Side-chain recognition between a nanobody and an aromatic ring hydroxylase

Target, an aromatic ring hydroxylase (possibly a single domain of it): MITTKEDLIPLFKQVEDPELHIDVWTLGLIYEYDIDQEKNVKVKMTFTTPFCPYGPELVDRIKDKIADAGGKTLDIEVTFDPPWQPSEELREMMGM

Starting nanobody, numbered sequentially along its chain: QVQLVESGGGLVQAGGSLRLSCAASGYSISSLNMGWFRQAPGKEREGVAAMYASGDLTLYADSVKGRFTISRDKGKNTVYLQMDSLKPEDTATYYCAAQLEDSSDDEDIQWGQGTQVTVSS

The predicted pose of the binder on its target:
């Protein structure tokens, strides 16, 4: 059951981009995340490309993970800003 | 091959509104991820708003959230960008973009010719 914002991180790590096989947290796709005392969850995220074909699936999987962990509501916002950029560690992992 | 025609650009005073239209042909918009991008002189093209083919997921740039609204009319095969509370920094050429929902190649994005939006103070 989720209680603090840190409890959300393991849930993000369970959701992988199906093309890259790297979870959305490690990819750096999660820009903002929070949970209030009533278990209302707020997530701001992006995709690796503007029209990522797996975008709706990723959002749905995040919603399912949060609901299964006791989230009451989920407000998930997907944004272009800032444009996604991989971390240095991730660049090395992907041969970028 | 999808063809995109933008319209609705123009000159408007700060605080004003415009509605951009993007008529698609060649494919139903129900099969397209579609969106609006913009480019000001000397700047990189940036995403403004997008809508996935399902209609269940929309994206906005932070700078336009709450002011711009993407929508569509399946009967007219057209995507719209309603732009309210316009600011001078919204001045740019606005491009409609589309990609088949099952395409994974960014180079398959089809672009319109662009429509100019100029916001004066």
């Amino acid at each position: 059951m989720i209680t603090t914002k840190e409890d959300l991180i393991p849930l993000f790590k369970q959701v992988e981009d199906p093309e890259l096989h790297i979870d959305v947290w490690t990819l750096g796709l999660i820009y903002e995340y929070d949970i209030d005392q009533e278990k209302n969850v707020k997530v701001k995220m992006t995709f690796t490309t503007p029209f990522c074909p797996y975008g709706p699936e990723l959002v749905d999987r995040i919603k399912d993970k949060i609901a299964d962990a006791g989230g009451k509501t989920l407000d998930i916002e997907v944004t272009f800003d800032p444009p996604w950029q991989p971390s240095e560690e991730l660049r090395e992992m992907m041969g970028m | 091959q999808v063809q995109l025609v933008e319209s609705g650009g123009g000159l408007v005073q700060a605080g004003g509104s415009l509605r951009l239209s993007c008529a698609a042909s060649g494919y139903s918009i129900s099969s397209l991820n579609m969106g609006w991008f913009r480019q000001a002189p000397g700047k990189e093209r940036e995403g403004v708003a997008a809508m996935y083919a399902s209609g269940d997921l929309t994206l906005y740039a932070d700078s336009v959230k709450g002011r711009f609204t993407i929508s569509r009319d399946k009967g007219k095969n057209t995507v719209y960008l309603q732009m309210d509370s316009l600011k001078p920094e919204d001045t740019a050429t606005y491009y409609c973009a589309a990609q088949l929902e099952d395409s994974s190649d960014d180079e398959d994005i089809q672009w319109g010719q662009g429509t100019q939006v100029t916001v004066s103070s």

All structures and outcomes below are model predictions, and none has been checked by experiment.

The first variant, S103L+S104R, altered two nanobody serines in CDR3. Both lay at the edge of the target's Pro53, and Ser104 also grazed its Glu19. Predicted affinity was essentially unchanged, and the starting design remained the incumbent. Arg104 lay against the target's Pro53 and Tyr54, while Leu103 found no stable partner. Additional contact at this margin apparently brought no net benefit.

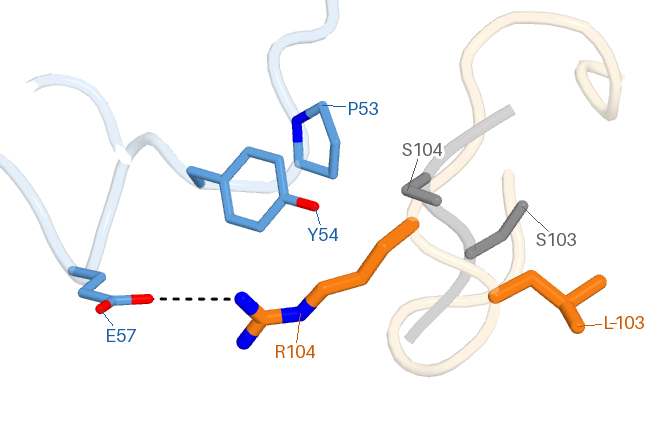
S103L+S104R in superposition near target Pro53, Tyr54 and Glu57, with old side chains gray, new ones orange and target residues blue. The close-ups each come from a single predicted structure, whose polar contacts are dashed; the discussion ignores those that don't recur across predictions.

In Y52E+D106S, the nanobody's Tyr52 in CDR2 had contacted the target's Phe47, Phe51, Cys52 and Pro56 and hydrogen-bonded to the Cys52 backbone, while Asp106 in CDR3 had rested against target Thr49. The pair was computed to be strongly unfavorable, and no reliable complex emerged. Exchanging an aromatic ring for a carboxylate among nonpolar groups was the probable cause, since burying a charge means stripping away its water.

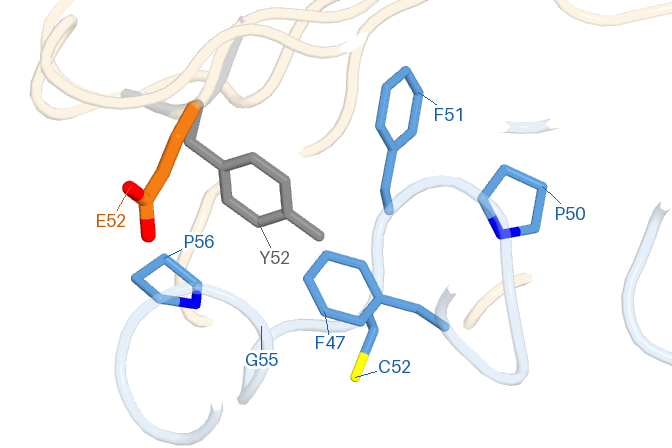
Y52E in superposition beside target Phe47, Phe51, Cys52 and Pro56.

S103A+D106N replaced the CDR3 residues neighboring the target's Pro53 and Thr49, respectively. By the score, this variant was level with the incumbent, which was kept. Ala103 still brushed Pro53, and Asn106 made no persistent contact. The aspartate's contact with Thr49 therefore seemed dispensable.

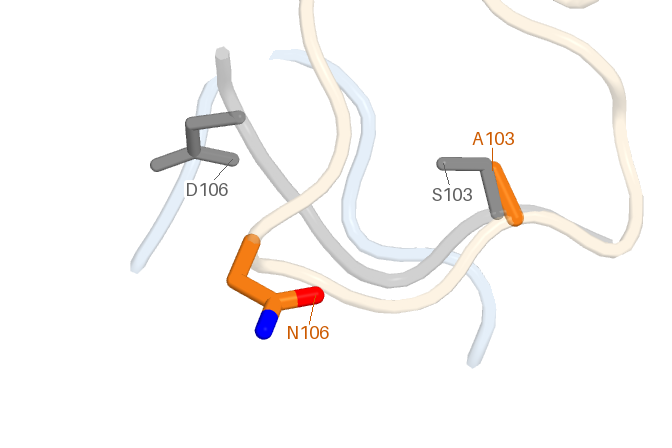
S103A+D106N in superposition, with no target residue near enough to be drawn.

Y52N+A53S+L57F+S104P changed the CDR2 tyrosine together with Leu57, which lay against the target's Phe47, Pro56 and Val59. Nanobody Ala53 had no steady partner, and Ser104 was peripheral. The variant was far less likely to bind, by the model, and could not be placed with confidence. Asparagine lacks tyrosine's broad face, and phenylalanine may have fitted poorly in the leucine's space, but the four effects could not be separated.

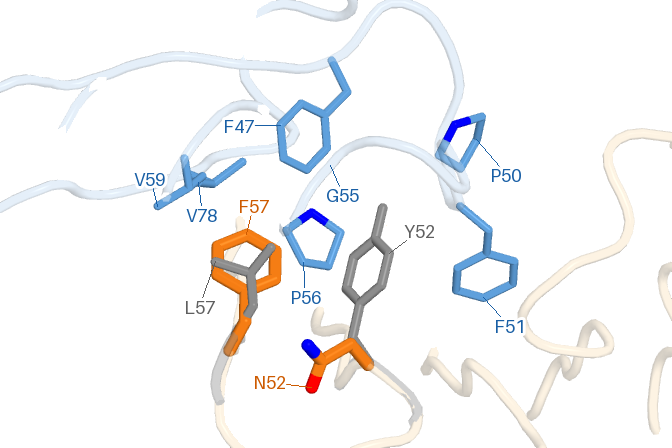
Y52N and L57F in superposition among target Phe47, Phe51, Pro56 and Val59.

Two CDR2 leucines were exchanged in L57G+L59D. Both had touched the target's Phe47, with Leu57 also reaching Pro56 and Val59, and Leu59 reaching Val78 and Phe80. Predicted affinity decreased, and the binding geometry became uncertain. Glycine presumably left a hydrophobic patch uncovered, while aspartate brought charge to the surface beside it.

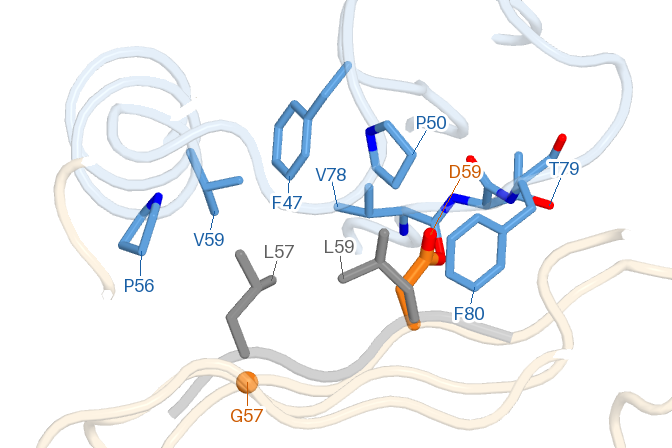
L57G+L59D in superposition near target Phe47, Pro56, Val59, Val78 and Phe80.

N33S+Y52N shortened Asn33 in CDR1, a neighbor of the target's Phe51, and replaced the tyrosine that spanned Phe47 to Pro56. The result was markedly inferior by the score, with no dependable pose. Every variant so far that lacked the ring at nanobody position 52 had fared badly, suggesting that a small polar group could not replace it.

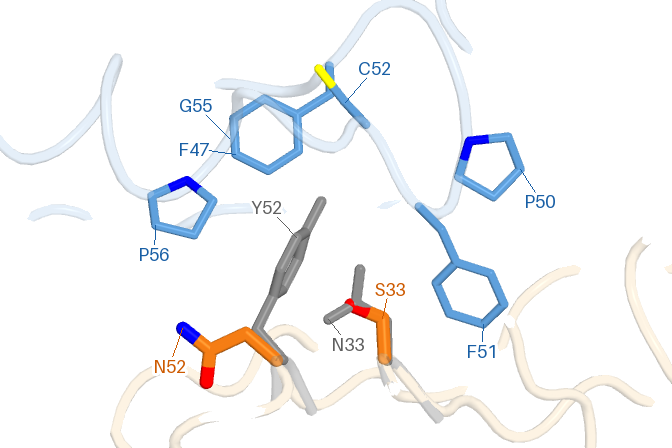
N33S+Y52N in superposition beside target Phe47, Phe51, Cys52 and Pro56.

L59M+D106E lengthened the leucine facing the target's Phe47, Val78 and Phe80 and the aspartate beside its Thr49. Predicted affinity increased, and this variant became the incumbent. Met59 kept the leucine's partners, while Glu106 only skimmed Thr49 and Pro50. Elsewhere, nanobody Ser104 settled against target Pro53, and framework Glu46 no longer lay near the like-charged target Asp81. A flexible nonpolar side chain and reduced repulsion may both have helped, though neither mutation was tested alone.

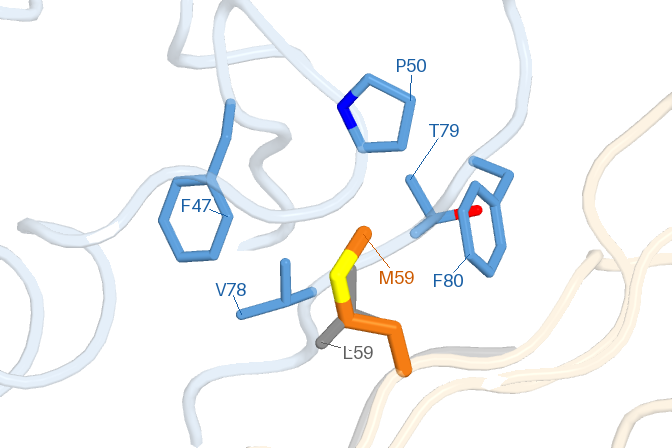
L59M beside target Phe47, Pro50, Val78, Thr79 and Phe80.

G35N+L57F+S103Y+S104N enlarged four nanobody residues. Gly35 in CDR1 had lain just within reach of the target's Phe51, Ser103 near Phe51 and Pro53, Ser104 against Pro53, and Leu57 against Phe47, Pro56 and Val59. The combination was computed to be highly unfavorable and yielded no trustworthy complex. Crowding around Phe51 or at position 57 was a plausible explanation.

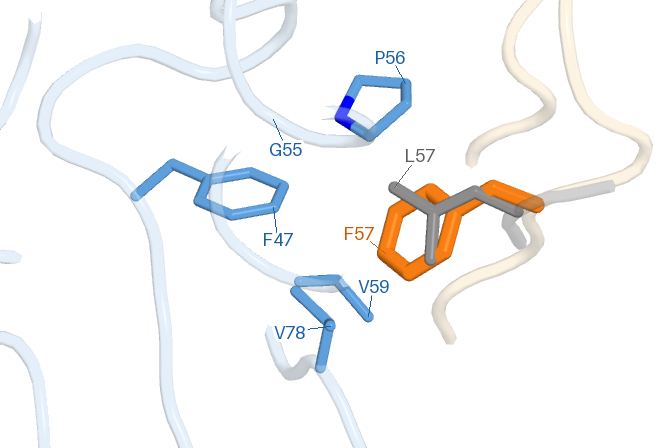
L57F in superposition near target Phe47, Pro56 and Val59.

M34L+L57R+M59K+I109T altered both aliphatic CDR2 residues bordering the target's Phe47, along with Met34 in CDR1 and Ile109 in CDR3, which touched its Phe51 lightly and firmly, respectively. Predicted affinity fell steeply, and the model found no convincing arrangement. Although the target is acidic overall, the patch facing positions 57 and 59 is largely nonpolar and probably offered little compensation for burying positive charges.

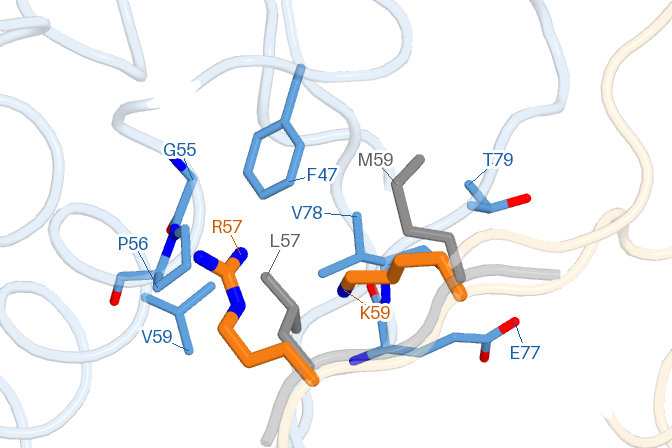
L57R and M59K in superposition near target Phe47, Val59, Glu77 and Val78.

In A50Y+E101K+D102E+I109V, nanobody Ala50 in CDR2 had contacted the target's Phe51 and Phe80. In CDR3, Ile109 had met Phe51, Glu101 had grazed Pro53, and Asp102 had lacked a partner. This variant was superior by the score and replaced the incumbent.

Tyr50 engaged both phenylalanines, Val109 stayed against Phe51, and Lys101 and Glu102 remained peripheral. The target's Phe51 lost its close contacts with nanobody Asn33, Tyr52 and Ala97 but gained Glu106 and framework Trp111, and Glu106 also hydrogen-bonded to target Thr49. A reorganized aromatic cluster may explain the gain, although the tyrosine's share was not isolated.

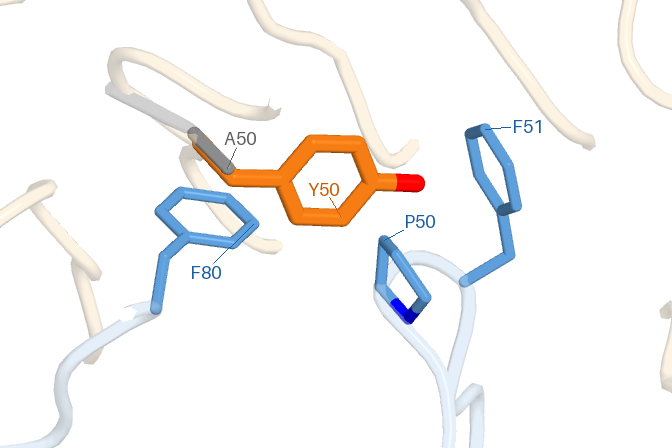
A50Y with target Pro50, Phe51 and Phe80.

M59D+E106S removed the methionine lying over the target's Phe47, Val78 and Phe80 and the glutamate that engaged Thr49 and Phi51's ring. By the model, binding became much less likely, and no pose was well defined. As in the earlier variants with aspartate or lysine at position 59, a charge probably suited this surface poorly. Serine may also have been too short to reach Thr49.

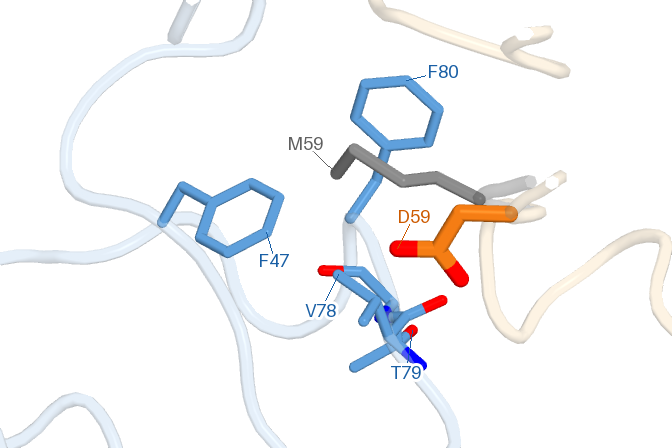
M59D in superposition near target Phe47, Val78, Thr79 and Phe80.

Y52G+L57F+Q99L+S104I replaced the tyrosine bonded to the target's Cys52 and the leucine that shared Phe47 and Pro56 with it. In CDR3, Gln99 had been marginal to target Phe51, and Ser104 had rested against Pro53. The variant was far inferior by the score, and its placement was uncertain. Glycine eliminated both the ring and the hydroxyl at position 52, a loss that added hydrophobic bulk elsewhere seemingly could not repay.

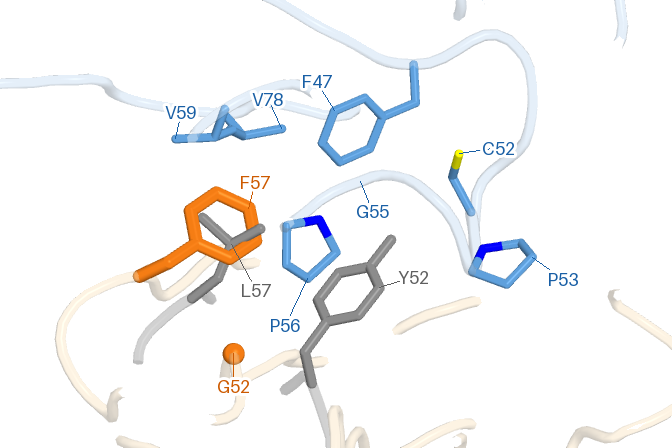
Y52G and L57F near target Phe47, Cys52, Pro56 and Val59.

Y52I+K101R substituted the same tyrosine, with its ring against the target's Phe47 and Pro56, and a lysine on the fringe of Pro53. Predicted affinity dropped sharply, again without a credible complex. Because the lysine-to-arginine change was conservative and peripheral, isoleucine was the likelier cause. It is hydrophobic, but has neither a flat face nor a side-chain hydrogen-bond donor.

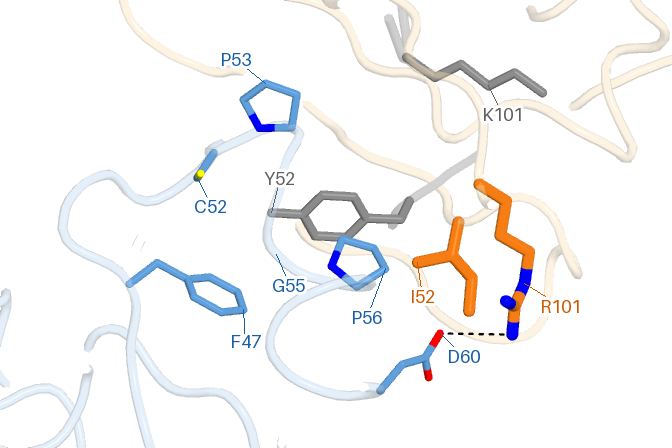
Y52I+K101R near target Phe47, Cys52, Pro53, Pro56 and Asp60.

A97T+Q99L changed two residues at the start of CDR3, where Ala97 had no lasting target contact and Gln99 only brushed Phe51. The pair was computed to be favorable and was carried forward. Both new side chains touched target Phe51 lightly, while a backbone hydrogen bond between nanobody Tyr60 and target Phe80 was lost. These contacts did not readily explain the gain, though a less polar environment for Phe51 may have contributed.

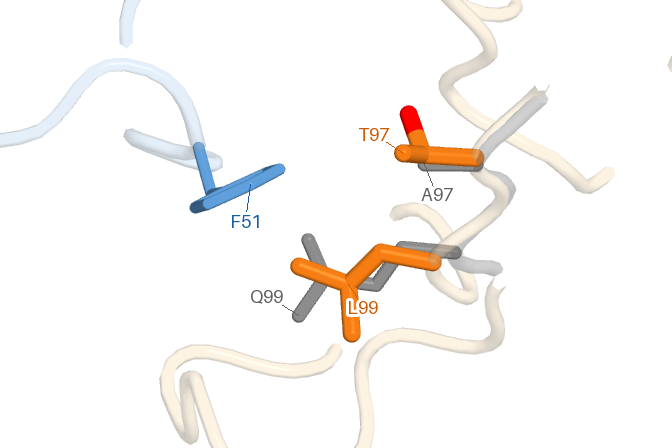
A97T+Q99L beside target Phe51.

Y52W+S54M involved two CDR2 residues. Tyr52 then lay against the target's Phe47, Cys52, Pro53 and Pro56 and retained its backbone hydrogen bond, whereas Ser54 had no regular partner. The variant was more likely to bind, by the model, and became the incumbent.

Trp52 contacted Phe47, Gly55 and Pro56 and preserved the bond to the Cys52 backbone, while Met54 grazed Pro56. Nanobody Met59 shifted from Phe47 toward Pro50 and Thr79, and framework Phe37 reached target Phe80. The indole plausibly combined a wider ring with an NH donor in place of the hydroxyl, although Met54 may have shared in the effect.

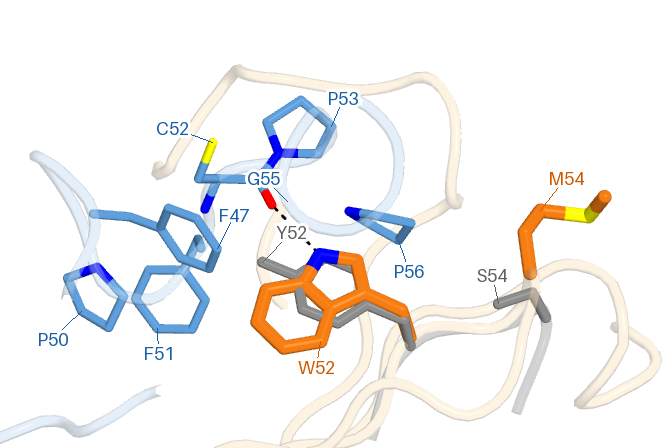
Y52W+S54M near target Phe47, Cys52, Gly55 and Pro56.

W52F+V109M exchanged that tryptophan, with its contacts to the target's Phe47, Cys52, Gly55 and Pro56, and the valine adjoining Phe51. Predicted affinity decreased greatly. Phe52 still met Phe47 and Pro56 but lost Gly55 and the hydrogen bond, whereas Met109 maintained contact with Phe51. Nanobody Met59 returned from Thr79 to Phe47, Phe37 left Phe80, and Leu57 left Gly55. Aromatic character alone thus appeared insufficient at position 52, with the caveat that Met109 could also have interfered.

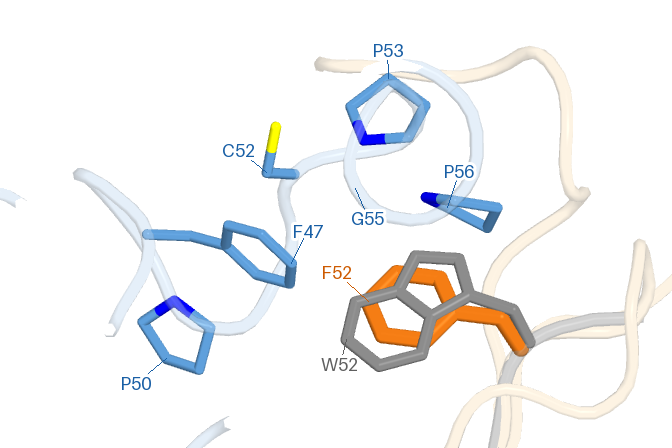
W52F beside target Phe47, Cys52, Gly55 and Pro56.

In L57H+K101G, the leucine had covered the target's Phe47, Gly55, Pro56 and Val59, and the lysine had just reached Pro53. The mutations were computed to be very unfavorable. His57 kept Pro56 and Val59 and formed a hydrogen bond to target Asp60, but gave up Phe47 and Gly55. Gly101 stayed close to Pro53. An exposed hydrogen bond competes with water and probably could not offset the lost nonpolar contact, though glycine may also have loosened CDR3.

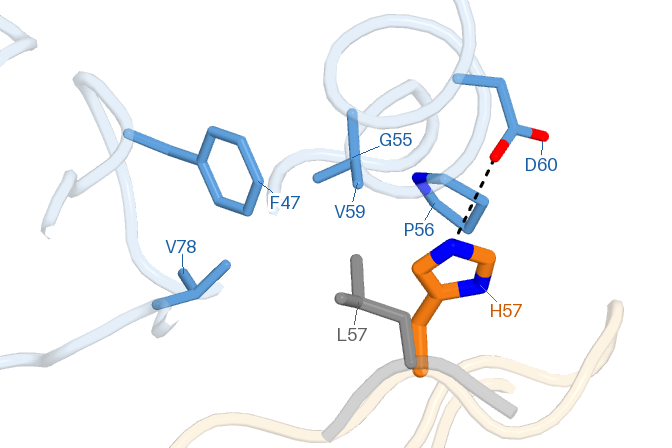
L57H among target Phe47, Gly55, Pro56, Val59 and Asp60.

S31G+W52N combined a change at a CDR1 serine that had no stable target contact with replacement of the tryptophan bonded to the target's Cys52 backbone. The variant proved greatly inferior by the score and had no reliable pose. Asparagine can donate a hydrogen bond, but presumably lacked the reach and surface needed to cover Phe47 and Pro56 as well.

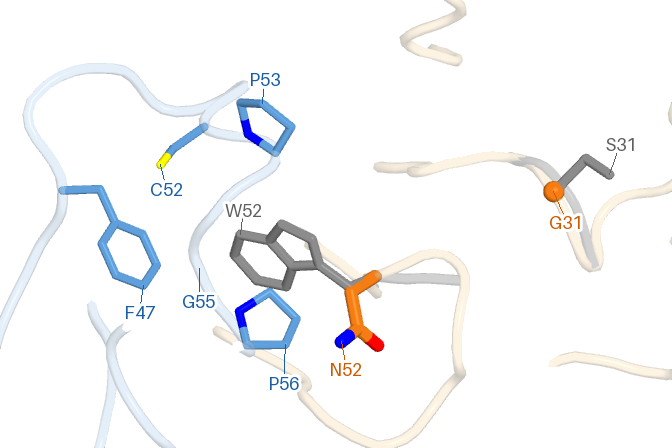
S31G+W52N in superposition near target Phe47, Cys52, Gly55 and Pro56.

The best design overall was the incumbent established by Y52W+S54M. It carried A50Y+Y52W+S54M+L59M+A97T+Q99L+E101K+D102E+D106E+I109V, had a confidently modelled interface, and was far superior to the starting design by the score.

Final nanobody: QVQLVESGGGLVQAGGSLRLSCAASGYSISSLNMGWFRQAPGKEREGVAYMWAMGDLTMYADSVKGRFTISRDKGKNTVYLQMDSLKPEDTATYYCTALLKESSDEEDVQWGQGTQVTVSS

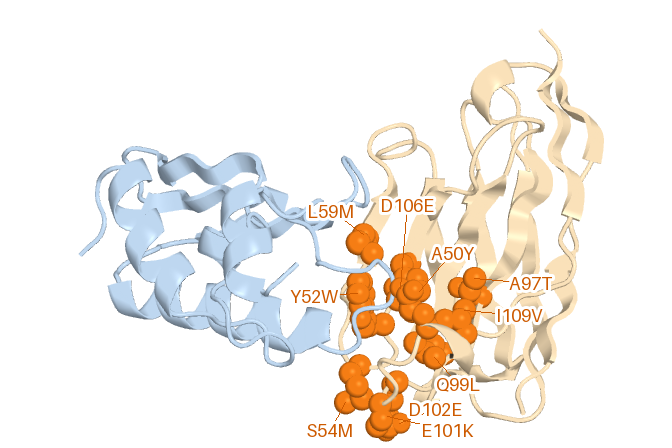
The whole final complex, with the target pale blue, the nanobody pale orange and side chains that differ from the start as orange spheres.

For this target, the predictions favored broad nonpolar coverage with a few well-placed polar groups. Nanobody position 52 called for an aromatic ring with a donor, tyrosine or tryptophan, to cover the target's Phe47 and Pro56 and bond to the Cys52 backbone. Position 57 was best left as leucine, and position 59 suited leucine or methionine over target Val78 and Phe80. The target's Phe51 was accommodated by nanobody Phe37, Tyr50, Val109 and Trp111.

Around this core, nanobody Glu106 and Ser104 hydrogen-bonded to target Thr49 and Glu19, and the Tyr60 backbone paired with target Val78 and, once again, Phe80. Framework Asp62 and Lys65 formed salt bridges to target Lys44 and Glu77, although mutations never tested their importance. Positions 103 and 104 tolerated some variation. On evidence drawn entirely from combined mutations, the predictions argued against charge at 52, 57 or 59, against glycine, histidine or phenylalanine at 57, and against losing either the ring or the donor at 52.